The target is an ATP-binding protein from Gammaproteobacteria.

Target sequence: METATTTLRLGAALENLDTLSNAFQRFVAPFALDPAAIYQMDLAASEAFSNIVRHGVNYDVRHNVDVTMSLSADAIAVTLTDSGRPIPADILQAVADKQRSFPEPGSLESWPESGIGLILIYSMMDEVRYRSADGRNELILIKNTTGDRT

Starting binder sequence: MSEEERRGLEELWDRYAEIFEEYGEPAVEAGDVPEDLQRLFDRMINVARMLDPDDEEADEVKGGSPEEKAEFIKRFIARMRRARR

The two are predicted to dock like this:
């Protein structure tokens, strides 16, 4: 059962990182959530937004990123949706297989960085889902808030 | 800051520290620190400032080179590990 939800539409610009983080903090503030989960989701969402801006749309402010924040009884979820270039499947596979090695710069012409942002996201979240279809990319970040206690 | 909030922030720090030691230190030693690793260093420095607001070195290092930032981070990791022993 979903307890709360909110949605933002942000221009694809790095100066909107503060807006995203502030909105997330306001969204979770009424609830007594584990501070570690809050810190880790704030980080993961910020890295995901940055990846979209830098790599998905190449700083094109004509693009928007839709961010949906939701809280259920036992998890925080943040979904980022964009219409830019999808994350390359081989990068996603490498991070998911826990290959924690630097991809060489230039080995993926459209992804010139070392992939640390995705590594951080996968290391901080309990689940990461990604879907790219019909010109839309959807990244879902999930962090449990109560399941760690057992 | 509450005890629970501090423990949560220390947990975040520990996750950062693992990634820093695996990817950050080797990049500094190689003399080529990619931008996403430089951003990791900046995020770690910000967390260090939250953990110790009176640490003037954290403020001074923000404008520094990746090597200077990495040296601060290494010292802070060592300090945190000693404090938990």
């Amino acid at each position: 059962m979903e307890t709360a939800t909110t949605t933002l539409r942000l221009g694809a610009a790095l100066e909107n990182l503060d807006t995203l983080s502030n909105a997330f903090q306001r969204f979770v503030a009424p609830f007594a959530l584990d501070p570690a989960a809050i810190y880790q989701m704030d980080l993961a969402a910020s890295e995901a937004f940055s990846n979209i801006v830098r790599h998905g749309v190449n700083y094109d402010v004509r693009h928007n990123v839709d961010v949906t924040m939701s809280l259920s009884a036992d998890a925080i979820a943040v979904t980022l949706t964009d219409s830019g270039r999808p994350i390359p499947a081989d990068i996603l596979q490498a991070v998911a297989d826990k290959q924690r090695s630097f991809p060489e710069p230039g080995s993926l012409e459209s992804w010139p960085e070392s992939g640390i942002g995705l590594i951080l996201i996968y290391s901080m979240m309990d689940e990461v889902r990604y879907r790219s279809a019909d010109g839309r990319n959807e990244l879902i970040l999930i962090k449990n808030t109560t399941g760690d206690r057992t | 800051m509450s005890e629970e909030e501090r423990r949560g922030l220390e947990e975040l720090w520990d996750r950062y520290a693992e990634i820093f030691e695996e990817y950050g230190e080797p990049a500094v030693e190689a003399g080529d620190v990619p931008e996403d690793l430089q951003r990791l260093f900046d995020r770690m420095i910000n967390v260090a400032r939250m953990l110790d607001p009176d640490d003037e070195e954290a403020d001074e290092v923000k404008g520094g080179s990746p090597e200077e930032k990495a040296e601060f981070i290494k010292r802070f990791i060592a300090r945190m590990r000693r404090a938990r022993r």

All structures and binding outcomes here are computed predictions, and none comes from an assay.

Does Leu9Phe, in the binder's first helix, help or harm predicted binding?

It harms it. Leu9 rests against target Tyr39. Phenylalanine keeps that contact and adds target Ala36, but the binder shifts, and its Glu4 leaves target Pro35. New salt bridges form elsewhere, yet the ring may be too bulky for the original fit. The starting design remains the incumbent, the best design so far, from which each mutant is made.

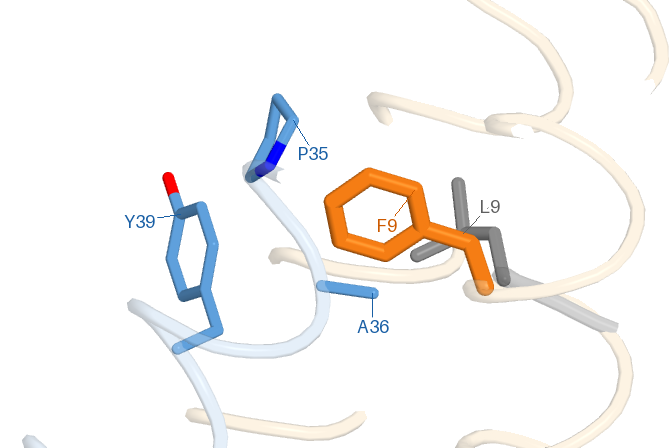
Leu9Phe beside target Pro35, Ala36 and Tyr39, with the old binder laid onto the new pose, the old side chain gray, the new one orange and target residues blue. The close-ups each come from a single predicted structure, whose polar contacts are dashed; the text follows the consensus of the predictions, so the two can differ.

Is the mutant with Leu12Asn, Pro34Gln and Leu37Met expected to bind the target worse?

Yes, far worse. In the first helix, Asn12 gains a hydrogen bond to target Gln40 but loses leucine's contact with target Met124. Binder loop residue 34 moves from target Ser114 to Glu113, and Met37, in the second helix, keeps target Ile116 but loses Phe102. Binder Asp36 also loses its hydrogen bond to the backbone of target Ser114. Lost nonpolar packing and a looser hold on this loop could both contribute.

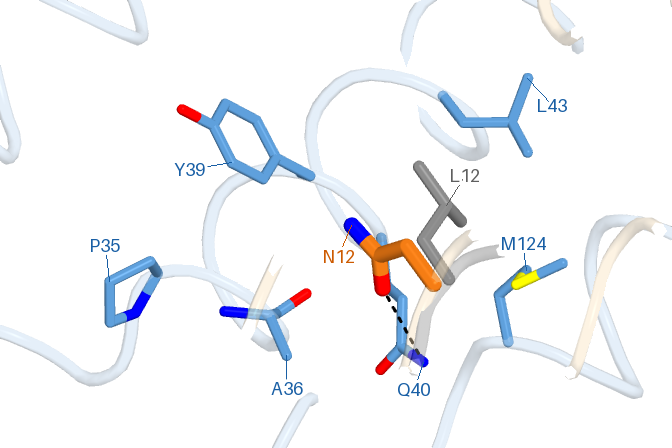
Leu12Asn among target Ala36, Tyr39, Gln40 and Met124.

Does Arg43Pro bring about stronger predicted binding than the incumbent's?

No, it weakens greatly. Arg43, in the binder's second helix, lies against target Leu43 and forms a salt bridge with target Glu47. The mutant has no reliably modelled complex. Proline removes the charge and tends to break helices, and either could explain the loss.

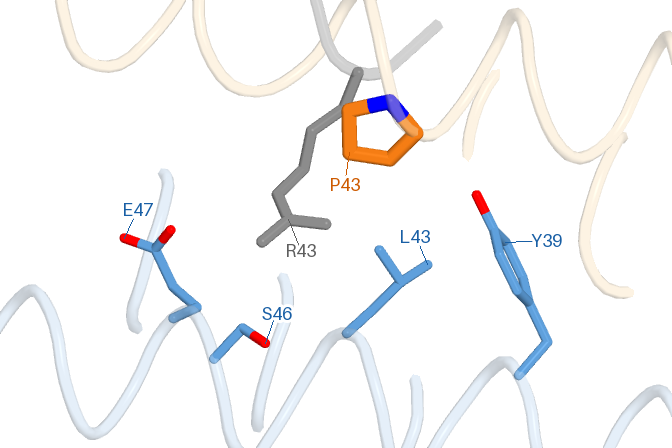
Arg43Pro near target Leu43, Ser46 and Glu47.

Compared with the incumbent, does the version with Glu5Asn, Leu40Val and Arg43Ser have improved predicted binding?

No, it declines sharply. Binder Glu5 normally touches target Pro35, and binder Leu40 meets target Leu120. All three side chains become shorter, and serine cannot replace the salt bridge to target Glu47. The mutant's placement is uncertain, and the effects cannot be separated.

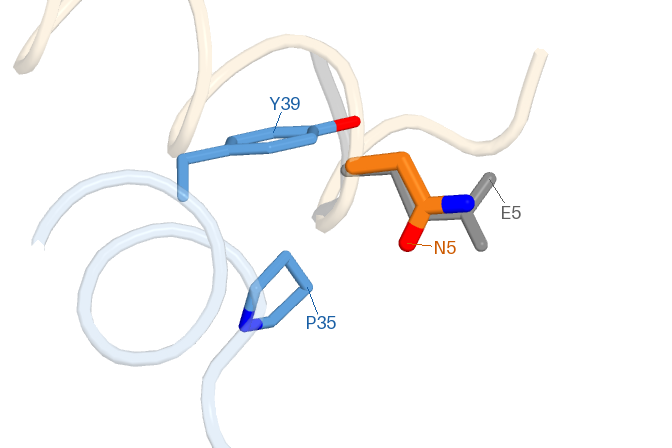
Glu5Asn near target Pro35 and Tyr39, with the mutant laid onto the earlier design's pose.

Do Glu4Pro, Gly8Leu and Glu22Leu together help or harm modelled binding?

They harm it severely. Along the binder's first helix, Glu4 touches target Pro35, Gly8 grazes target Ala36 and Tyr39, and Glu22 meets target Arg100. No dependable arrangement emerges for the mutant. Leucine may crowd the space at position 8, though the other substitutions could also matter.

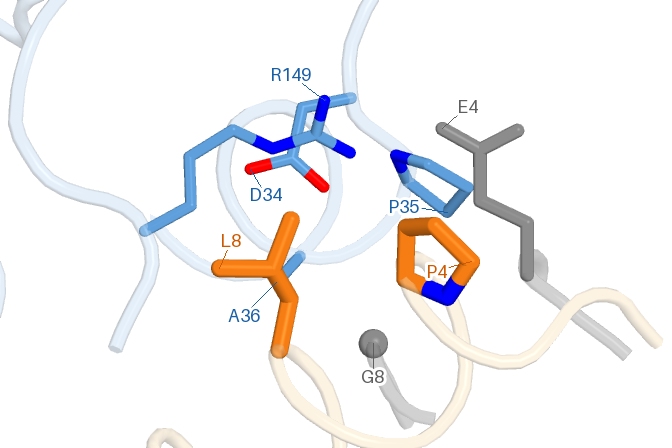
Gly8Leu and Glu4Pro beside target Asp34, Pro35 and Ala36.

Is the mutant carrying only Gly8Tyr predicted to bind worse?

Yes, much worse, and it cannot be placed on the target with confidence. Glycine's faint contact with target Ala36 and Tyr39 need not mean there is a cavity to fill. The helices probably approach too closely here to admit a large side chain.

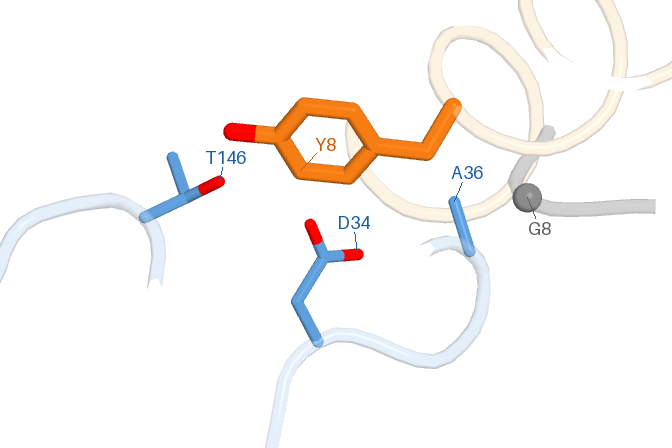
Gly8Tyr with target Asp34, Ala36 and Thr146.

Do Glu4Arg, Glu11Gln and Leu37Phe produce stronger computed binding?

No, it becomes far weaker. In the incumbent, Glu4 sits near the like charge of target Asp34, Glu11 skims target Ala36 and Gln40, and Leu37 fits against target Phe102 and Ile116. Reversing the charge at position 4 looks favorable, while a rigid ring at 37 might fit poorly. Without a trustworthy structure, the cause stays open.

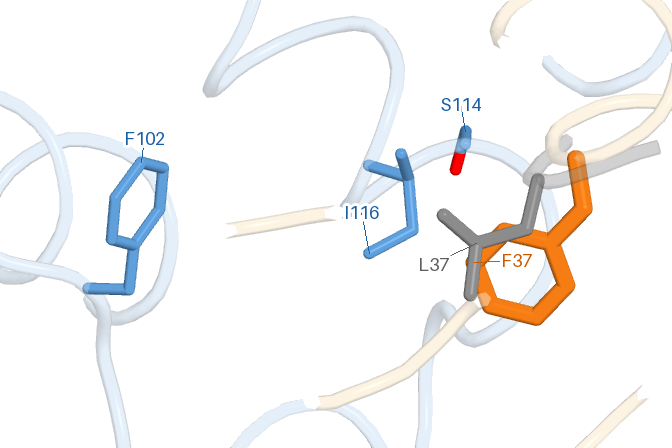
Leu37Phe beside target Phe102, Ser114 and Ile116.

Set against the incumbent, does Arg39Gln improve predicted binding?

No, it falls steeply. Arg39, in the binder's second helix, lies against target Arg54 despite their shared positive charge, and forms a salt bridge with target Glu113. Glutamine leaves the binding mode unresolved. Arginine's reach and attraction to nearby acidic groups seem to outweigh the repulsion.

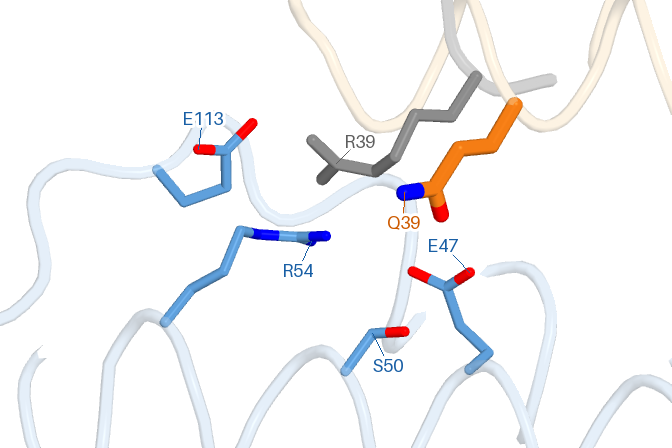
Arg39Gln among target Glu47, Arg54 and Glu113.

Does Tyr16Arg help or harm the binder's expected affinity?

It does great harm. Tyr16, in the first helix, covers a nonpolar patch formed by target Leu43, Leu120 and Met124. No convincing complex is found with arginine, probably because burying a charge among these residues is costly.

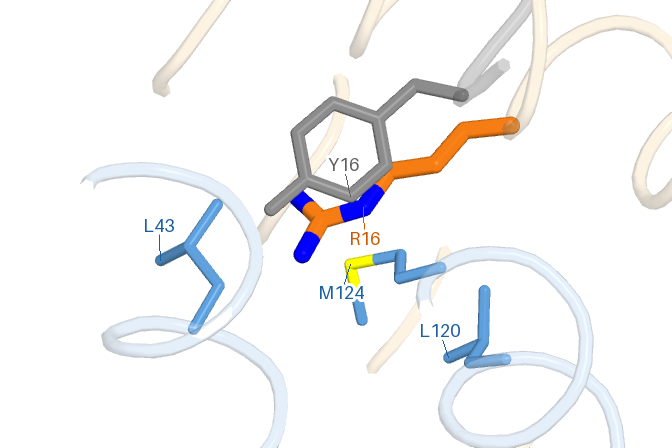
Tyr16Arg facing target Leu43, Leu120 and Met124.

Is the Arg15Lys mutant expected to bind worse?

No, better. Arg15, in the first helix, touches target Met124 and donates a hydrogen bond to the backbone of target Ser123. Lysine preserves both interactions and also lies against target Gln40. Its slimmer tip may fit more easily while keeping the positive charge. This mutant becomes the incumbent, so Lys15 carries forward.

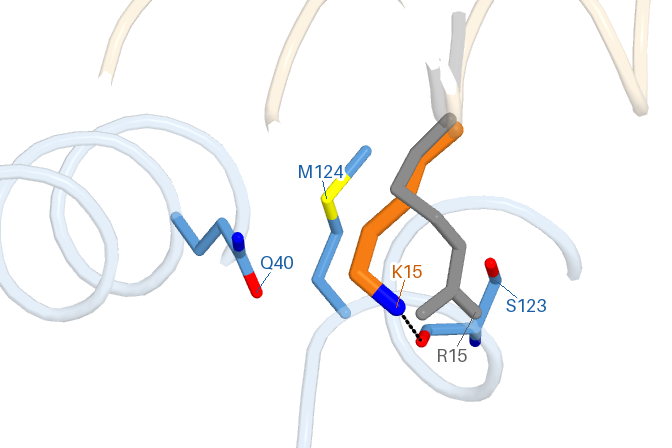
Arg15Lys with target Gln40, Ser123 and Met124.

Do Glu4Met, Glu5Tyr and Leu37His bring about stronger predicted binding?

No, it weakens drastically. Both binder glutamates touch target Pro35 in the incumbent, and Leu37 meets target Ile116. The mutant strips two charges from the start of the first helix and puts a polar ring at a nonpolar contact. Its position is too uncertain to show which matters most.

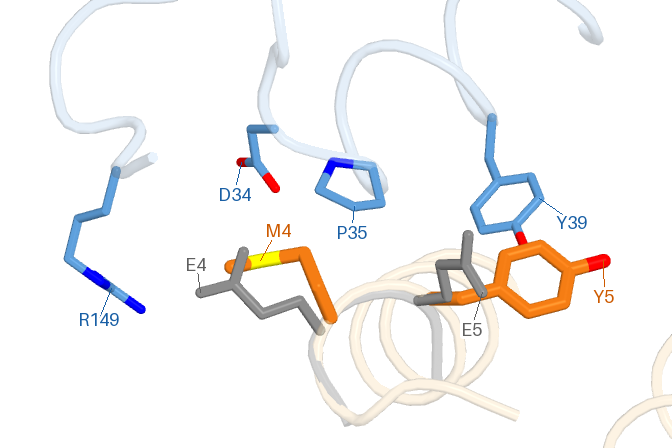
Glu5Tyr and Glu4Met near target Asp34, Pro35 and Tyr39, with the mutant laid onto the earlier design's pose.

Compared with the incumbent, does the Glu5Leu version show improved modelled binding?

No, it declines by a wide margin. Leucine touches target Pro35 just as glutamate does, so the local contact does not explain the result. Farther along, binder Lys15 loses its packing with target Gln40 and Met124, and binder Tyr16 leaves target Leu43. These losses may outweigh the gains, which include binder Leu12 and Met50 reaching target Tyr39.

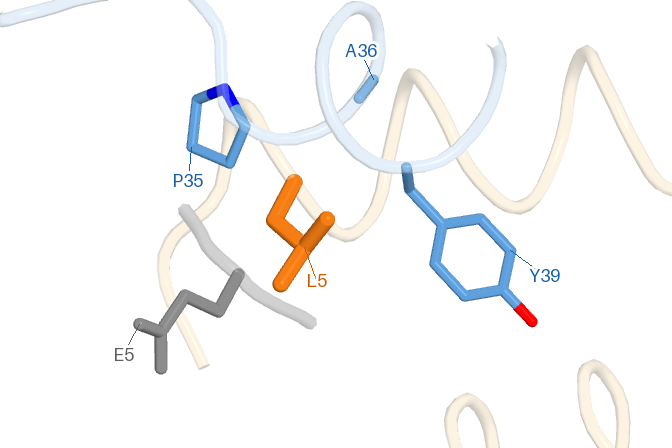
Glu5Leu beside target Pro35, Ala36 and Tyr39.

Do Glu4Arg, Gly8Ala and Leu51Ile help or harm predicted binding?

Neither, really. Arg4 keeps the contact with target Pro35, and Ala8 settles against target Pro35, Ala36 and Tyr39, which glycine only brushes. Binder residue 51, in the second helix, has no lasting target contact in either form. A methyl group apparently fits at position 8, at least in this combination. The incumbent is retained.

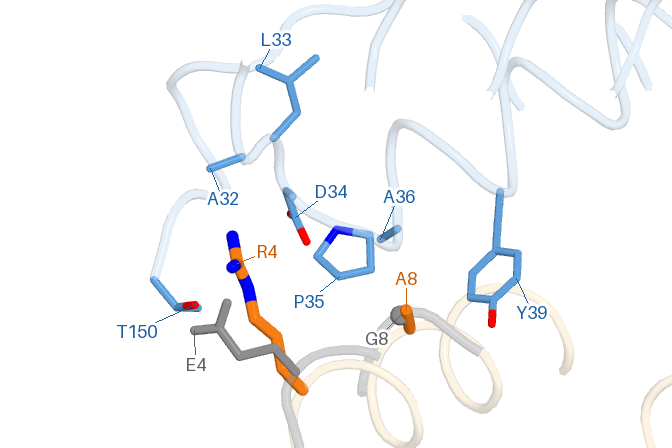
Glu4Arg and Gly8Ala near target Asp34, Pro35, Ala36 and Tyr39.

Is the mutant with Glu5Arg, Lys15Phe and Leu37Tyr predicted to bind worse?

Yes, far worse. It reverses a charge beside target Pro35, removes the amine that bonds to the backbone of target Ser123, and places a large ring where leucine meets target Ile116. Any of these could hurt, and there is no reliable structure to distinguish them.

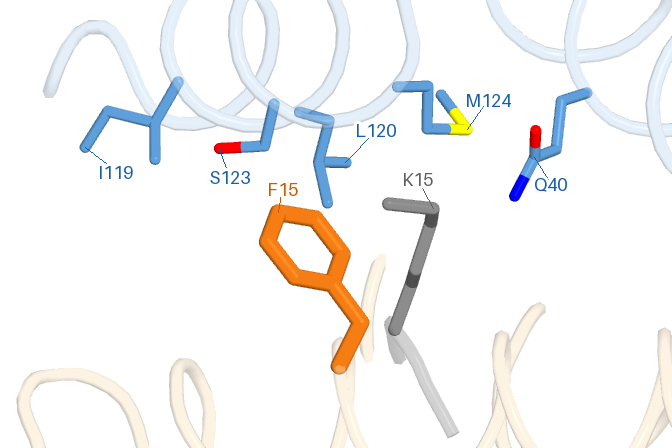
Lys15Phe among target Gln40, Ser123 and Met124.

Do Pro34Leu, Leu37Met and Arg39Ala give stronger computed binding than the incumbent's?

No, it is much weaker. Binder residue 34 trades target Ser114 for Glu113, while Met37 keeps target Ile116. Ala39 loses the salt bridge to target Glu113 and scarcely reaches Arg54. Binder Asp36 also loses hydrogen bonding to target Ser114, as it does in the mutant containing Pro34Gln. Proline may therefore help position Asp36, although neither mutant isolates that effect.

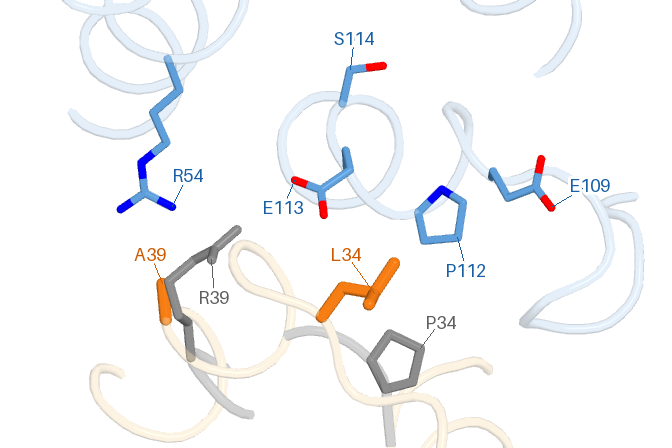
Pro34Leu and Arg39Ala with target Arg54, Glu113 and Ser114.

Relative to the incumbent, does the version with Arg7Leu, Tyr16Leu and Leu37Met have improved predicted binding?

Yes, it improves. Leu16 keeps target Leu43 and exchanges Leu120 for Met124. Met37 stays against target Ile116, and residue 7 makes no persistent target contact before or after. Binder Leu12 gains target Tyr39 and Gln40, and binder Ile19 gains target Ile116. A smaller nonpolar residue at 16 may let the first helix settle closer, but the credit belongs to the set. All three substitutions pass into the new incumbent.

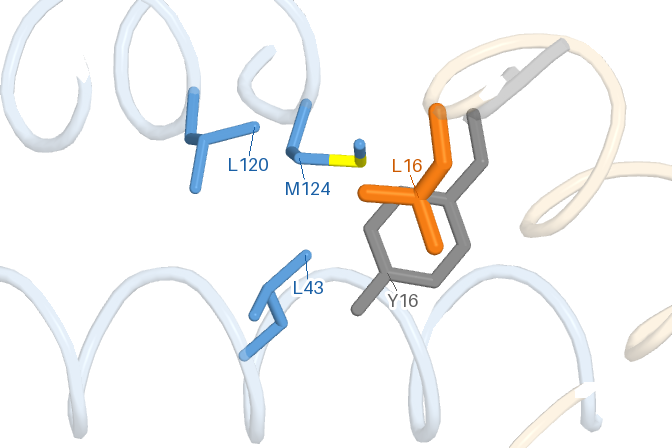
Tyr16Leu facing target Leu43, Leu120 and Met124.

Do Gly8Met, Lys15Asn and Tyr23Met help or harm modelled binding?

They harm it greatly. Met8 touches target Ala36, while Asn15 loses lysine's packing and its hydrogen bond to target Ser123. Late in the first helix, Met23 keeps target Ile119 but gives up tyrosine's contacts with Phe102 and Ile116. The binder shifts, and its Glu11 loses a hydrogen bond to target Gln40. Crowding at one end of the helix and thinner contact along the rest are plausible causes.

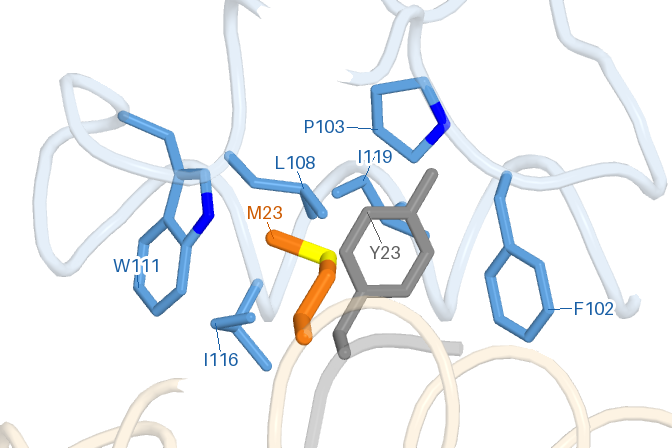
Tyr23Met beside target Phe102, Ile116 and Ile119.

The best design overall carries Arg7Leu, Arg15Lys, Tyr16Leu and Leu37Met. It is predicted to bind far better than the start, and its interface is modelled with confidence.

Final binder sequence: MSEEERLGLEELWDKLAEIFEEYGEPAVEAGDVPEDMQRLFDRMINVARMLDPDDEEADEVKGGSPEEKAEFIKRFIARMRRARR

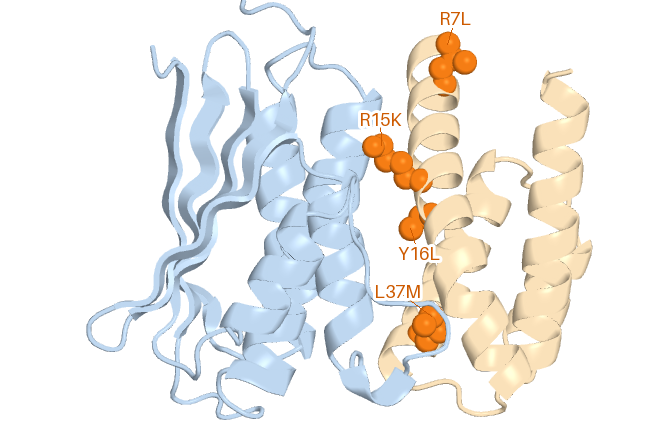
The whole final complex, with the target pale blue, the binder pale orange and side chains that differ from the start as orange spheres.

The predictions favor a binder that lays nonpolar side chains across target Tyr39, Leu43, Phe102, Ile116, Ile119, Leu120 and Met124. Binder Leu9, Leu12, Leu16, Ile19, Tyr23, Met37 and Leu40 supply that surface. Leucine is preferred to phenylalanine at 9, and arginine is disfavored at 16. Methionine at 37 appears in both better and worse mutants, so its own contribution is unknown.

Around this core, the predictions favor well-placed polar groups on the binder: Lys15 for the backbone of target Ser123, Asp36 for the backbone of target Ser114 and Gly115, and Arg43 for target Glu47. They also favor keeping binder Glu5 and Arg39, although the final model no longer shows the latter's salt bridge to target Glu113. Position 8 is best left small, as glycine or alanine, and proline is best avoided at 43. Rings at 37 and replacements for Pro34 also look unfavorable, but that evidence comes only from mutants with several substitutions.